# Side-chain substitutions in a nanobody against an SH3 domain-containing protein

The starting design is a 125-residue nanobody whose three binding loops, CDR1 to CDR3, lie across strands and neighbouring loops of an SH3 domain-containing protein from Pseudomonadota.

Starting nanobody: EVQLVESGGGLVQPGGSLRLSCAASGFPISTYVMSWVRQAPGKGLEWIGRIGLDGSTDYNPSLKSLVTISRDNSKNTLYLQMNSLRAEDTATYYCAKGKLIPLGPGEAEDVFDYWGQGTTVTVSS

Target: MHYEVIQRHRSEYPAPITFSRGAPLFVGERYEGAEGWEDWYFCSTPGQREGWVPAQVFNMTAPGAGVAMEDYTARELDVEVGERLEGGRELGGWLWCSRTGGEAGWVPLDCLQEVSA

Predicted starting complex, target first:
């Protein structure tokens, strides 16, 4: 699916939670607001700050603990008005987007308009 | 039922030390980001610091050299160690449990949804 950026976005968080398959997780609260976030957990991994992590990327191994089942990053993509992006997975009002040339990250859906390929 | 009960406040001389406790019930403190805040008489709330899920701490830069946050998960208790106390540290001290509202995949807003009653520290000669 193709998108055009209609509003500039800049990341405000320089060290988003990022981990590889097999990483240990501290698993905190499940988000209880039901707006596309209904299976997200607030997690951390050693040496990193907490972030929201979708339940499909980890298994809970005990209360408060889990293990990553796939690579995940909360990295956001800085975008300018008029850019064209390829969109993928949608989570919580955010879309995983990639540029030609392979740079990728999360972009708020409010910054994007779907366009014909 | 969620409850937070602070204790350990009292009168202390300048340069002294004090350890405050926060006994939590109704939830495991190890699964939440927990915070200490304080309010001096006639002033607004001042954030002191937090302890995260992995036990790591983060502090208000102006207080970082004076305070240490720790917890004992087996007692479900949060602690605030304060050293080299000054008259300006006179305040009511609260522990707080946050509700973390997602703003994006790597970003959340802390909203404190439960507070203790506070414990009062007076630093006076």
């Amino acid at each position: 699916m193709h998108y055009e950026v209609i509003q500039r976005h800049r990341s405000e968080y320089p060290a988003p939670i990022t981990f590889s398959r097999g990483a240990p997780l501290f698993v905190g609260e499940r988000y209880e607001g039901a707006e596309g976030w209904e299976d997200w957990y607030f997690c951390s991994t050693p040496g990193q700050r907490e972030g929201w992590v979708p339940a499909q990327v980890f298994n809970m191994t005990a209360p408060g603990a889990g293990v990553a089942m796939e690579d995940y990053t909360a990295r956001e993509l800085d975008v300018e008005v008029g850019e064209r992006l390829e969109g993928g997975r949608e989570l919580g009002g955010w879309l995983w987007c990639s540029r030609t040339g392979g740079e990728a990250g999360w972009v708020p859906l409010d910054c994007l308009q779907e366009v014909s390929a | 039922e969620v409850q937070l009960v602070e204790s350990g406040g009292g009168l202390v001389q300048p340069g002294g030390s004090l350890r405050l406790s926060c006994a939590a019930s109704g939830f495991p403190i190890s699964t939440y980001v927990m915070s200490w805040v304080r309010q001096a008489p006639g002033k607004g709330l001042e954030w002191i610091g937090r302890i995260g899920l992995d036990g790591s701490t983060d502090y208000n830069p102006s207080l970082k050299s004076l305070v240490t946050i720790s917890r004992d998960n087996s007692k479900n208790t949060l602690y605030l160690q304060m050293n080299s106390l000054r008259a300006e540290d006179t305040a009511t001290y609260y522990c707080a449990k946050g509700k973390l509202i997602p703003l994006g995949p790597g970003e959340a807003e802390d909203v404190f949804d439960y507070w203790g009653q506070g414990t009062t520290v007076t630093v006076s000669s």

Residues are numbered sequentially along each chain, without an antibody numbering scheme. In CDR1, Tyr32 rests on target Glu29. CDR2 sets Leu53 against target Phe26, Gly28 and Cys43, while its Arg50 and Asp58 form salt bridges with target Glu50 and Arg49, respectively. CDR3 covers an aromatic surface that includes target Phe42, Trp52, Trp94 and Trp106.

All structures here are predicted, and each binding outcome is computed from the modelled interface rather than measured. Each candidate is built on the working design, the best so far, and compared with it.

## 1. What does Pro102Lys/Asp110Glu do?

This candidate is predicted to bind worse. In the starting CDR3, Pro102 lies against target Tyr31, Trp37 and Trp52, while Asp110 has no consistent partner. The altered nanobody cannot be placed reliably, so its contacts are unknown.

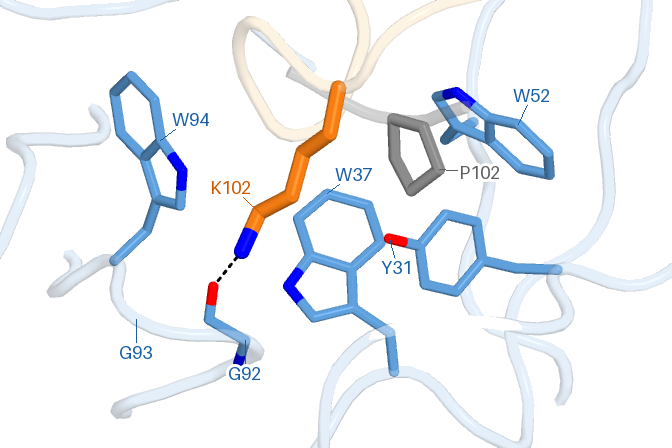
Pro102Lys near target Tyr31, Trp37, Trp52 and Trp94, with the old side chain gray, the new one orange and target residues blue. Dashes in these pictures mark polar contacts in a single prediction; the description keeps to bonds found in a majority of the models.

## 2. How does Pro102Lys fare alone?

It also scores below the starting design, again without a dependable pose. The lysine is therefore enough to cause a setback in this sequence. Proline restricts the backbone and fits against aromatic rings, which the starting loop may rely on.

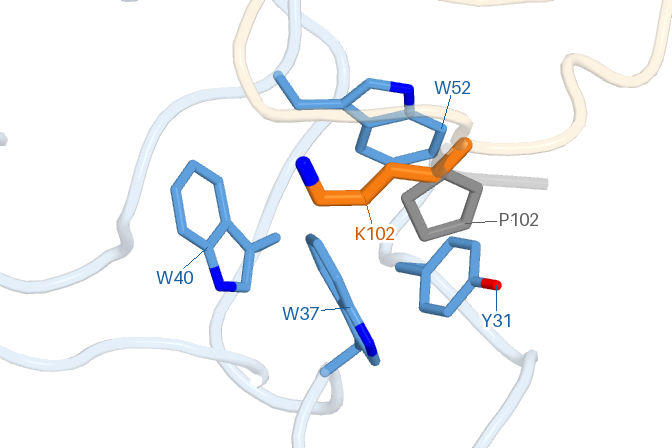
Pro102Lys beside target Tyr31, Trp37, Trp40 and Trp52.

## 3. What follows from Arg50Ile?

The result is expected to be a weaker binder. Arg50 in CDR2 pairs with target Glu50, despite the nearby positive charge of target Arg49. Isoleucine cannot form that salt bridge, a plausible cause, although the new pose is too uncertain to confirm it.

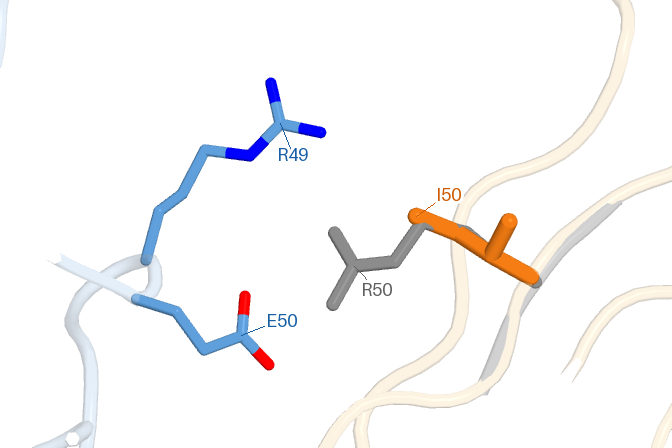
Arg50Ile overlaid on the earlier design's pose, with target Arg49 and Glu50.

## 4. Does Tyr32Met/Leu103Tyr change the prediction?

Predicted binding stays about the same. Met32 keeps the contact with target Glu29 and adds Phe42, while Tyr103, like the leucine before it, only grazes the surface. Elsewhere, binder Val33 and Leu53 reach target Phe42 and binder Lys97 pairs with target Glu29, but binder Pro105 loses its backbone hydrogen bond to target Trp52. Gains and losses may cancel.

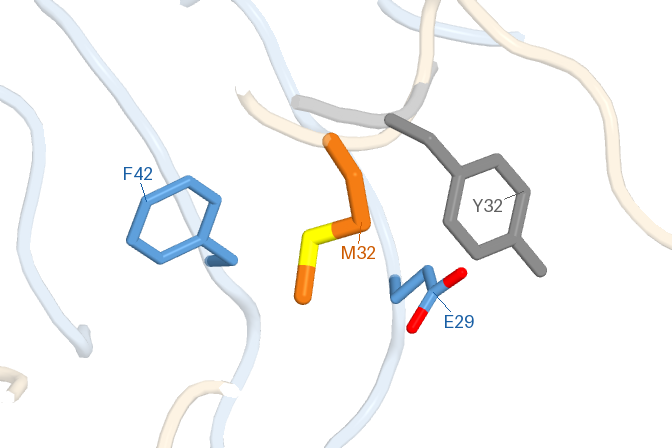
Tyr32Met with target Glu29 and Phe42.

## 5. What happens with Gly52Ala/Leu53Met?

The modelled interface deteriorates, leaving the starting sequence as the working design. In CDR2, Gly52 brushes target Glu50, and Leu53 makes a backbone hydrogen bond to that residue while covering target Phe26, Gly28 and Cys43. An added methyl group or a longer, unbranched side chain could disturb this fit, but no trustworthy pose emerges to show how.

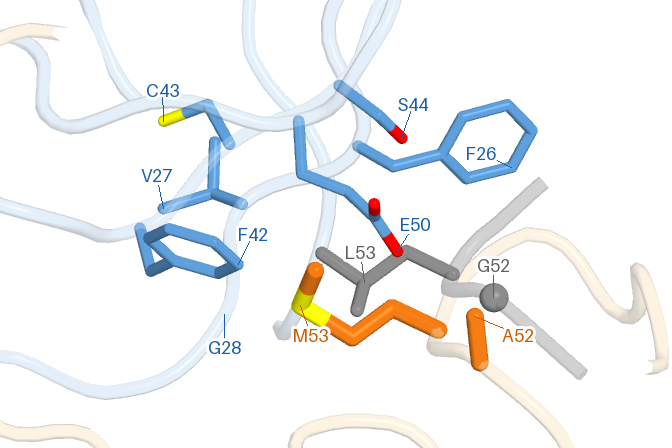
Gly52Ala/Leu53Met near target Phe26, Gly28, Cys43 and Glu50.

## 6. How does Asp54Ser/Leu100Ala compare?

This candidate is predicted to bind more tightly and becomes the working design. Ser54 in CDR2 stays against target Phe26 and removes a negative charge near target Glu50. In CDR3, Leu100 lay against target Glu29 and Phe42; Ala100 keeps Phe42, reaches Trp52 and makes a backbone hydrogen bond to Glu29. The smaller residue may let the loop settle closer, though this pair alone cannot assign the credit.

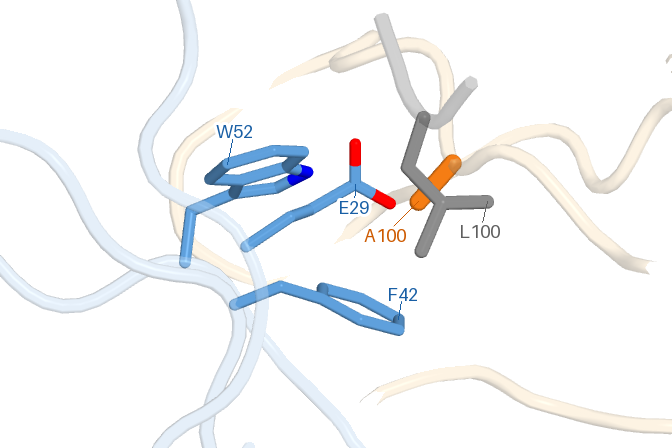
Leu100Ala among target Glu29, Phe42 and Trp52.

## 7. What is the effect of Tyr32Asn/Val33Asn?

The pair scores below the working design. In CDR1, Asn32 trades tyrosine's packing against target Glu29 for a hydrogen bond, and position 33 remains in glancing contact with target Phe42 and Glu50. Binder Thr31 gains contact with target Gly28. The asparagines may not repay the lost nonpolar surface and the cost of shedding water.

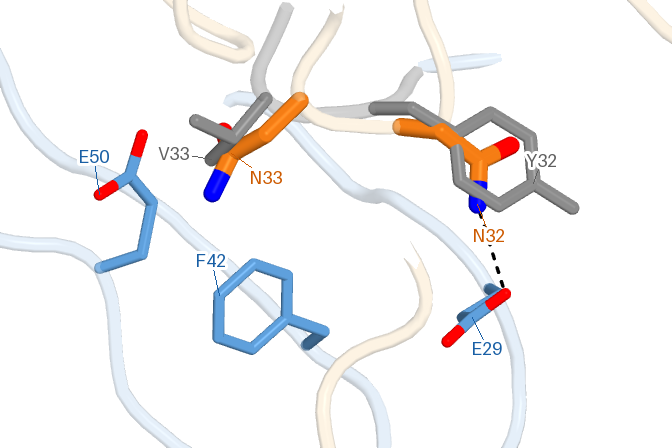
Tyr32Asn/Val33Asn beside target Glu29, Phe42 and Glu50.

## 8. What does Leu103Tyr do by itself?

The modelled interface is about as good as before. Leu103 in CDR3 skims target Tyr13 and Trp94, and Tyr103 makes a backbone hydrogen bond to Trp94. That bond brings no evident advantage at this seemingly peripheral position, so leucine stays.

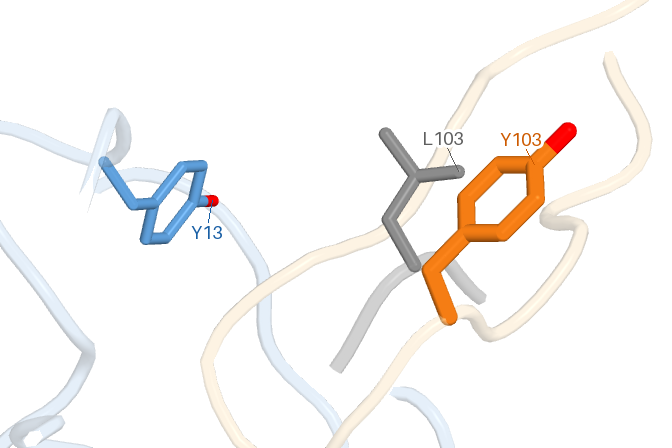
Leu103Tyr near target Tyr13.

## 9. Where does Ser30Phe/Asp110Glu rank?

It scores above the working design, and both substitutions are carried forward. Neither old residue had a lasting contact. Phe30 now extends CDR1 onto target Gly64, Glu110 lightly touches target Phe42, and binder Leu53 gains packing against target Gly28. Glycine leaves backbone exposed for a flat ring to cover, which may help, but neither substitution is tested alone.

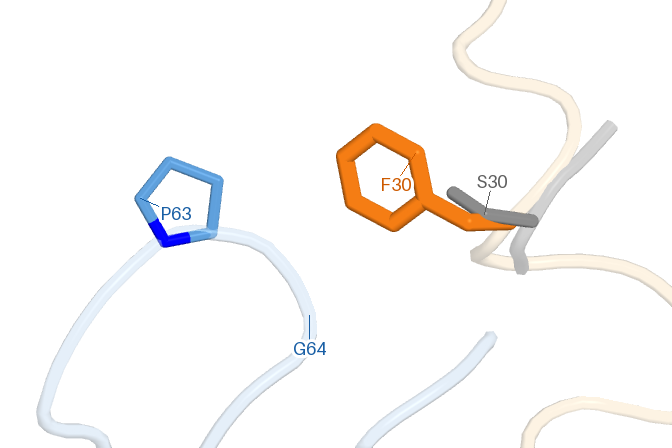
Ser30Phe with target Pro63 and Gly64.

## 10. Does the reversal Ser54Asp matter?

The two designs score about level, and serine is kept. Either residue rests on target Phe26. Aspartate restores the like charge near target Glu50, while binder Arg50 gains packing against target Arg49. This tolerance suggests that Leu100Ala supplied most of the gain in candidate 6, although the surrounding sequence has since changed.

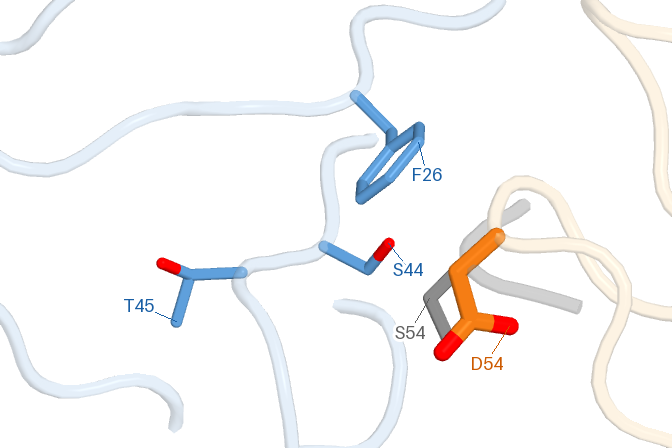
Ser54Asp beside target Phe26, Ser44 and Thr45.

## 11. What comes of Leu53Tyr/Pro105Tyr?

This candidate is expected to be a far weaker binder. Tyr53 gives up target Phe26, Ser44 and the backbone hydrogen bond to Glu50, gaining Phe42 and a hydrogen bond to Glu29. Tyr105 retains proline's contacts with target Trp40, Ala74, Trp94 and Trp106 and adds hydrogen bonds to Tyr72 and Glu76. The backbone bond to target Trp52 shifts from binder position 105 to Gly106.

The new contacts do not explain so large a fall. One or both bulky rings may strain the fit of the loops.

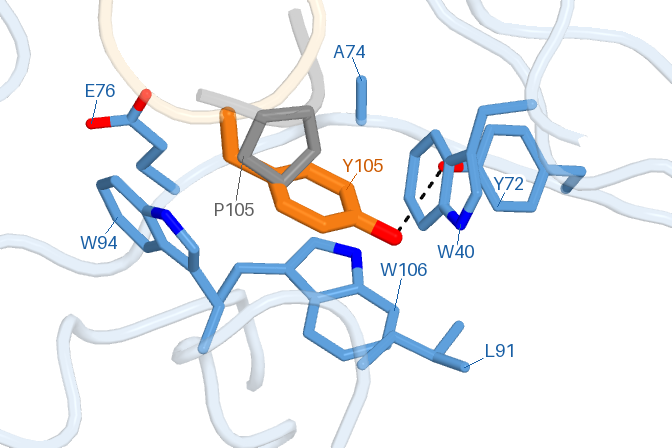
Pro105Tyr among target Trp40, Tyr72, Glu76, Trp94 and Trp106.

## 12. How does Thr31Leu fare?

Predicted binding is essentially unchanged. Thr31 in CDR1 lies loosely over target Val27, Gly28, Glu29 and Gly64. Leucine sits more firmly on Gly28, but binder Leu53 loses target Phe26, perhaps an even exchange. Threonine remains.

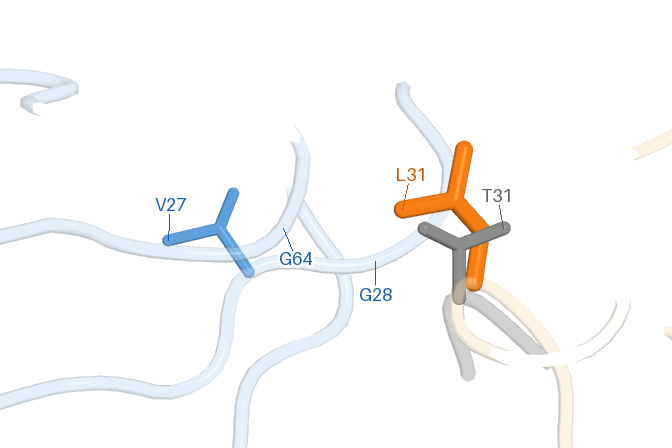
Thr31Leu near target Val27, Gly28 and Gly64.

## 13. What does Arg50Asp/Gly106Met do?

The nanobody is predicted to bind more weakly. Asp50 exchanges the salt bridge with target Glu50 for one with Arg49, removing a like-charge pairing. Where Gly106 made only faint contacts, Met106 presses against target Trp40, Ala74, Trp94 and Trp106. Both changes look reasonable, so the contacts leave the loss unexplained, and either could be responsible.

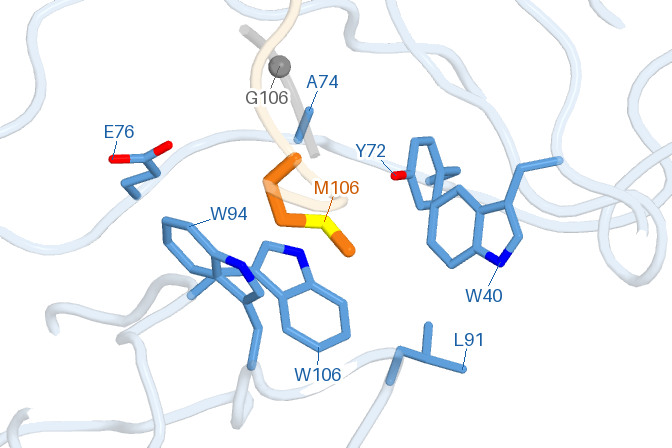
Gly106Met with target Trp40, Ala74, Trp94 and Trp106.

## 14. Does Thr31Arg make a difference?

It scores about even with the working design and is not kept. Arg31 replaces threonine's loose contacts with packing on target Gly28 and a bond between its backbone and that of Glu29. Binder Leu53 also reaches target Phe42. With threonine, leucine and arginine faring alike, this side chain seems to matter little.

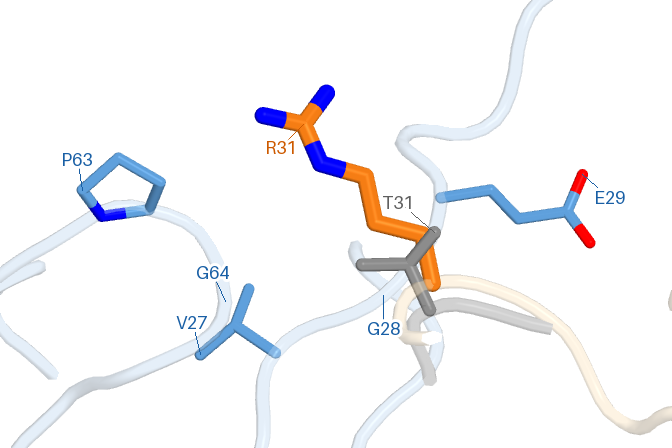
Thr31Arg beside target Val27, Gly28, Glu29 and Gly64.

## 15. What does Pro102Lys do in the current working design?

The modelled interface improves, and Lys102 is carried forward. It keeps target Tyr31 and Trp52 and exchanges Trp37 for Trp40. Binder Lys99 gains a salt bridge with target Glu29, and binder Arg50 and Leu53 gain packing on target Arg49 and Phe42, respectively. Binder Pro105 loses target Ala74 and its backbone bond to Trp52.

Lysine's long carbon chain and positive tip can both suit aromatic rings, yet the same substitution lowered predicted binding in candidate 2. The intervening changes, perhaps nearby Ala100, may let CDR3 accommodate it. Glu110 alone was not enough in candidate 1.

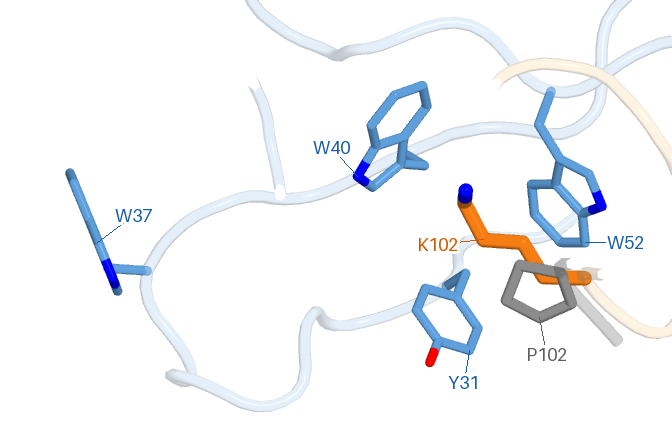
Pro102Lys among target Tyr31, Trp37, Trp40 and Trp52.

## 16. How does Leu53Met/Glu107Ile compare?

This pair is predicted to bind far worse. Met53 holds target Phe42, Cys43 and Glu50 but loses Phe26 and Gly28, and binder Phe30 comes away from target Pro63 and Gly64. Ile107 keeps target Tyr13 and removes a like charge near Glu76. The lost packing points toward position 53, though no candidate isolates it.

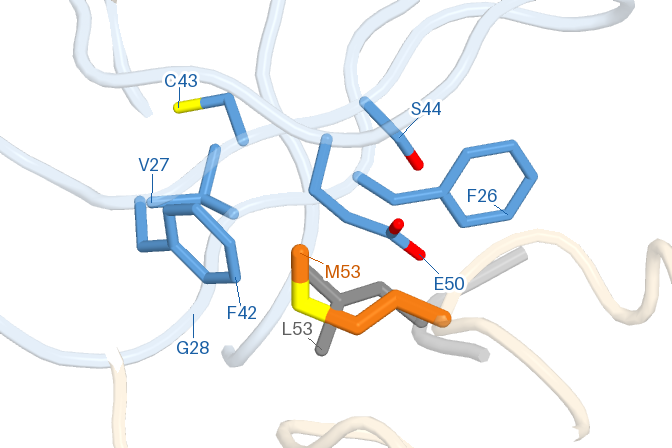
Leu53Met with target Phe26, Gly28, Phe42, Cys43 and Glu50.

## 17. What is the effect of Gly106Ala?

The candidate scores below the working design. Ala106 preserves glycine's backbone hydrogen bond to target Trp52 and adds contact with Ala74, but binder Arg50 and Leu53 lose their packing on target Arg49 and Phe42. Even a methyl group in CDR3 may shift how CDR2 sits.

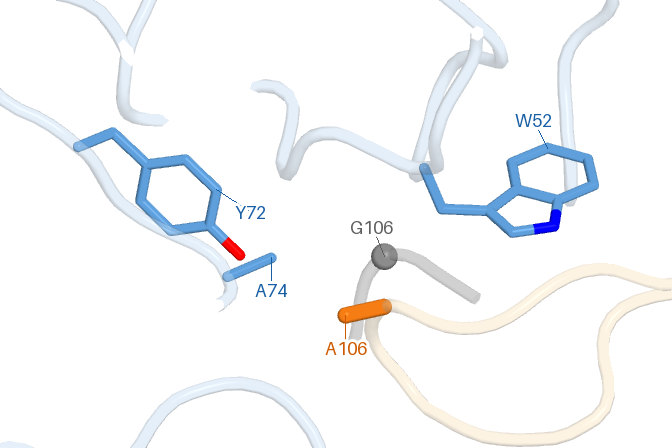
Gly106Ala near target Trp52, Tyr72 and Ala74.

## What this target wants from a binder

The best design overall is candidate 15, carrying Ser30Phe/Asp54Ser/Leu100Ala/Pro102Lys/Asp110Glu. It is predicted to bind far better than the start, and its interface is modelled with confidence.

Final nanobody: EVQLVESGGGLVQPGGSLRLSCAASGFPIFTYVMSWVRQAPGKGLEWIGRIGLSGSTDYNPSLKSLVTISRDNSKNTLYLQMNSLRAEDTATYYCAKGKAIKLGPGEAEEVFDYWGQGTTVTVSS

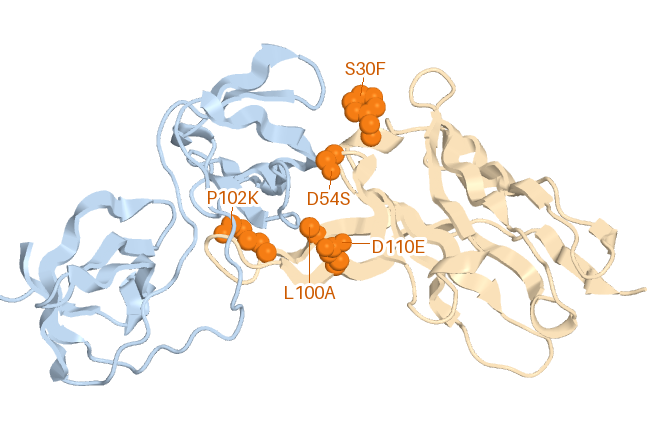
The final complex, with the target pale blue, the binder pale orange and side chains that differ from the start as orange spheres.

The predictions favor a CDR3 that fits closely over the target's aromatic surface. Small Ala100 lies on target Phe42 and Trp52, compact Pro105 meets target Trp40, Trp94 and Trp106, and Gly106 bonds to the backbone of target Trp52. Lysine is favored at binder position 102, but only alongside the other retained substitutions.

In CDR2, the models favor branched, nonpolar Leu53 on the target's strands and Arg50 opposite target Glu50. Binder Asp58 pairs with target Arg49 but is never varied. In CDR1, they favor a sizeable packing residue at position 32, and Phe30 over target Pro63 and Gly64, a gain seen together with binder Glu110. Binder positions 31, 54 and 103 tolerate the alternatives tried.

The predictions argue against enlarging binder Gly106, replacing Arg50 or putting asparagine at both 32 and 33. Replacing Leu53 or enlarging Pro105 also looks unfavorable, although that evidence comes only from paired substitutions. On this surface, they favor side chains that preserve the fit of all three loops over those that simply add local contacts.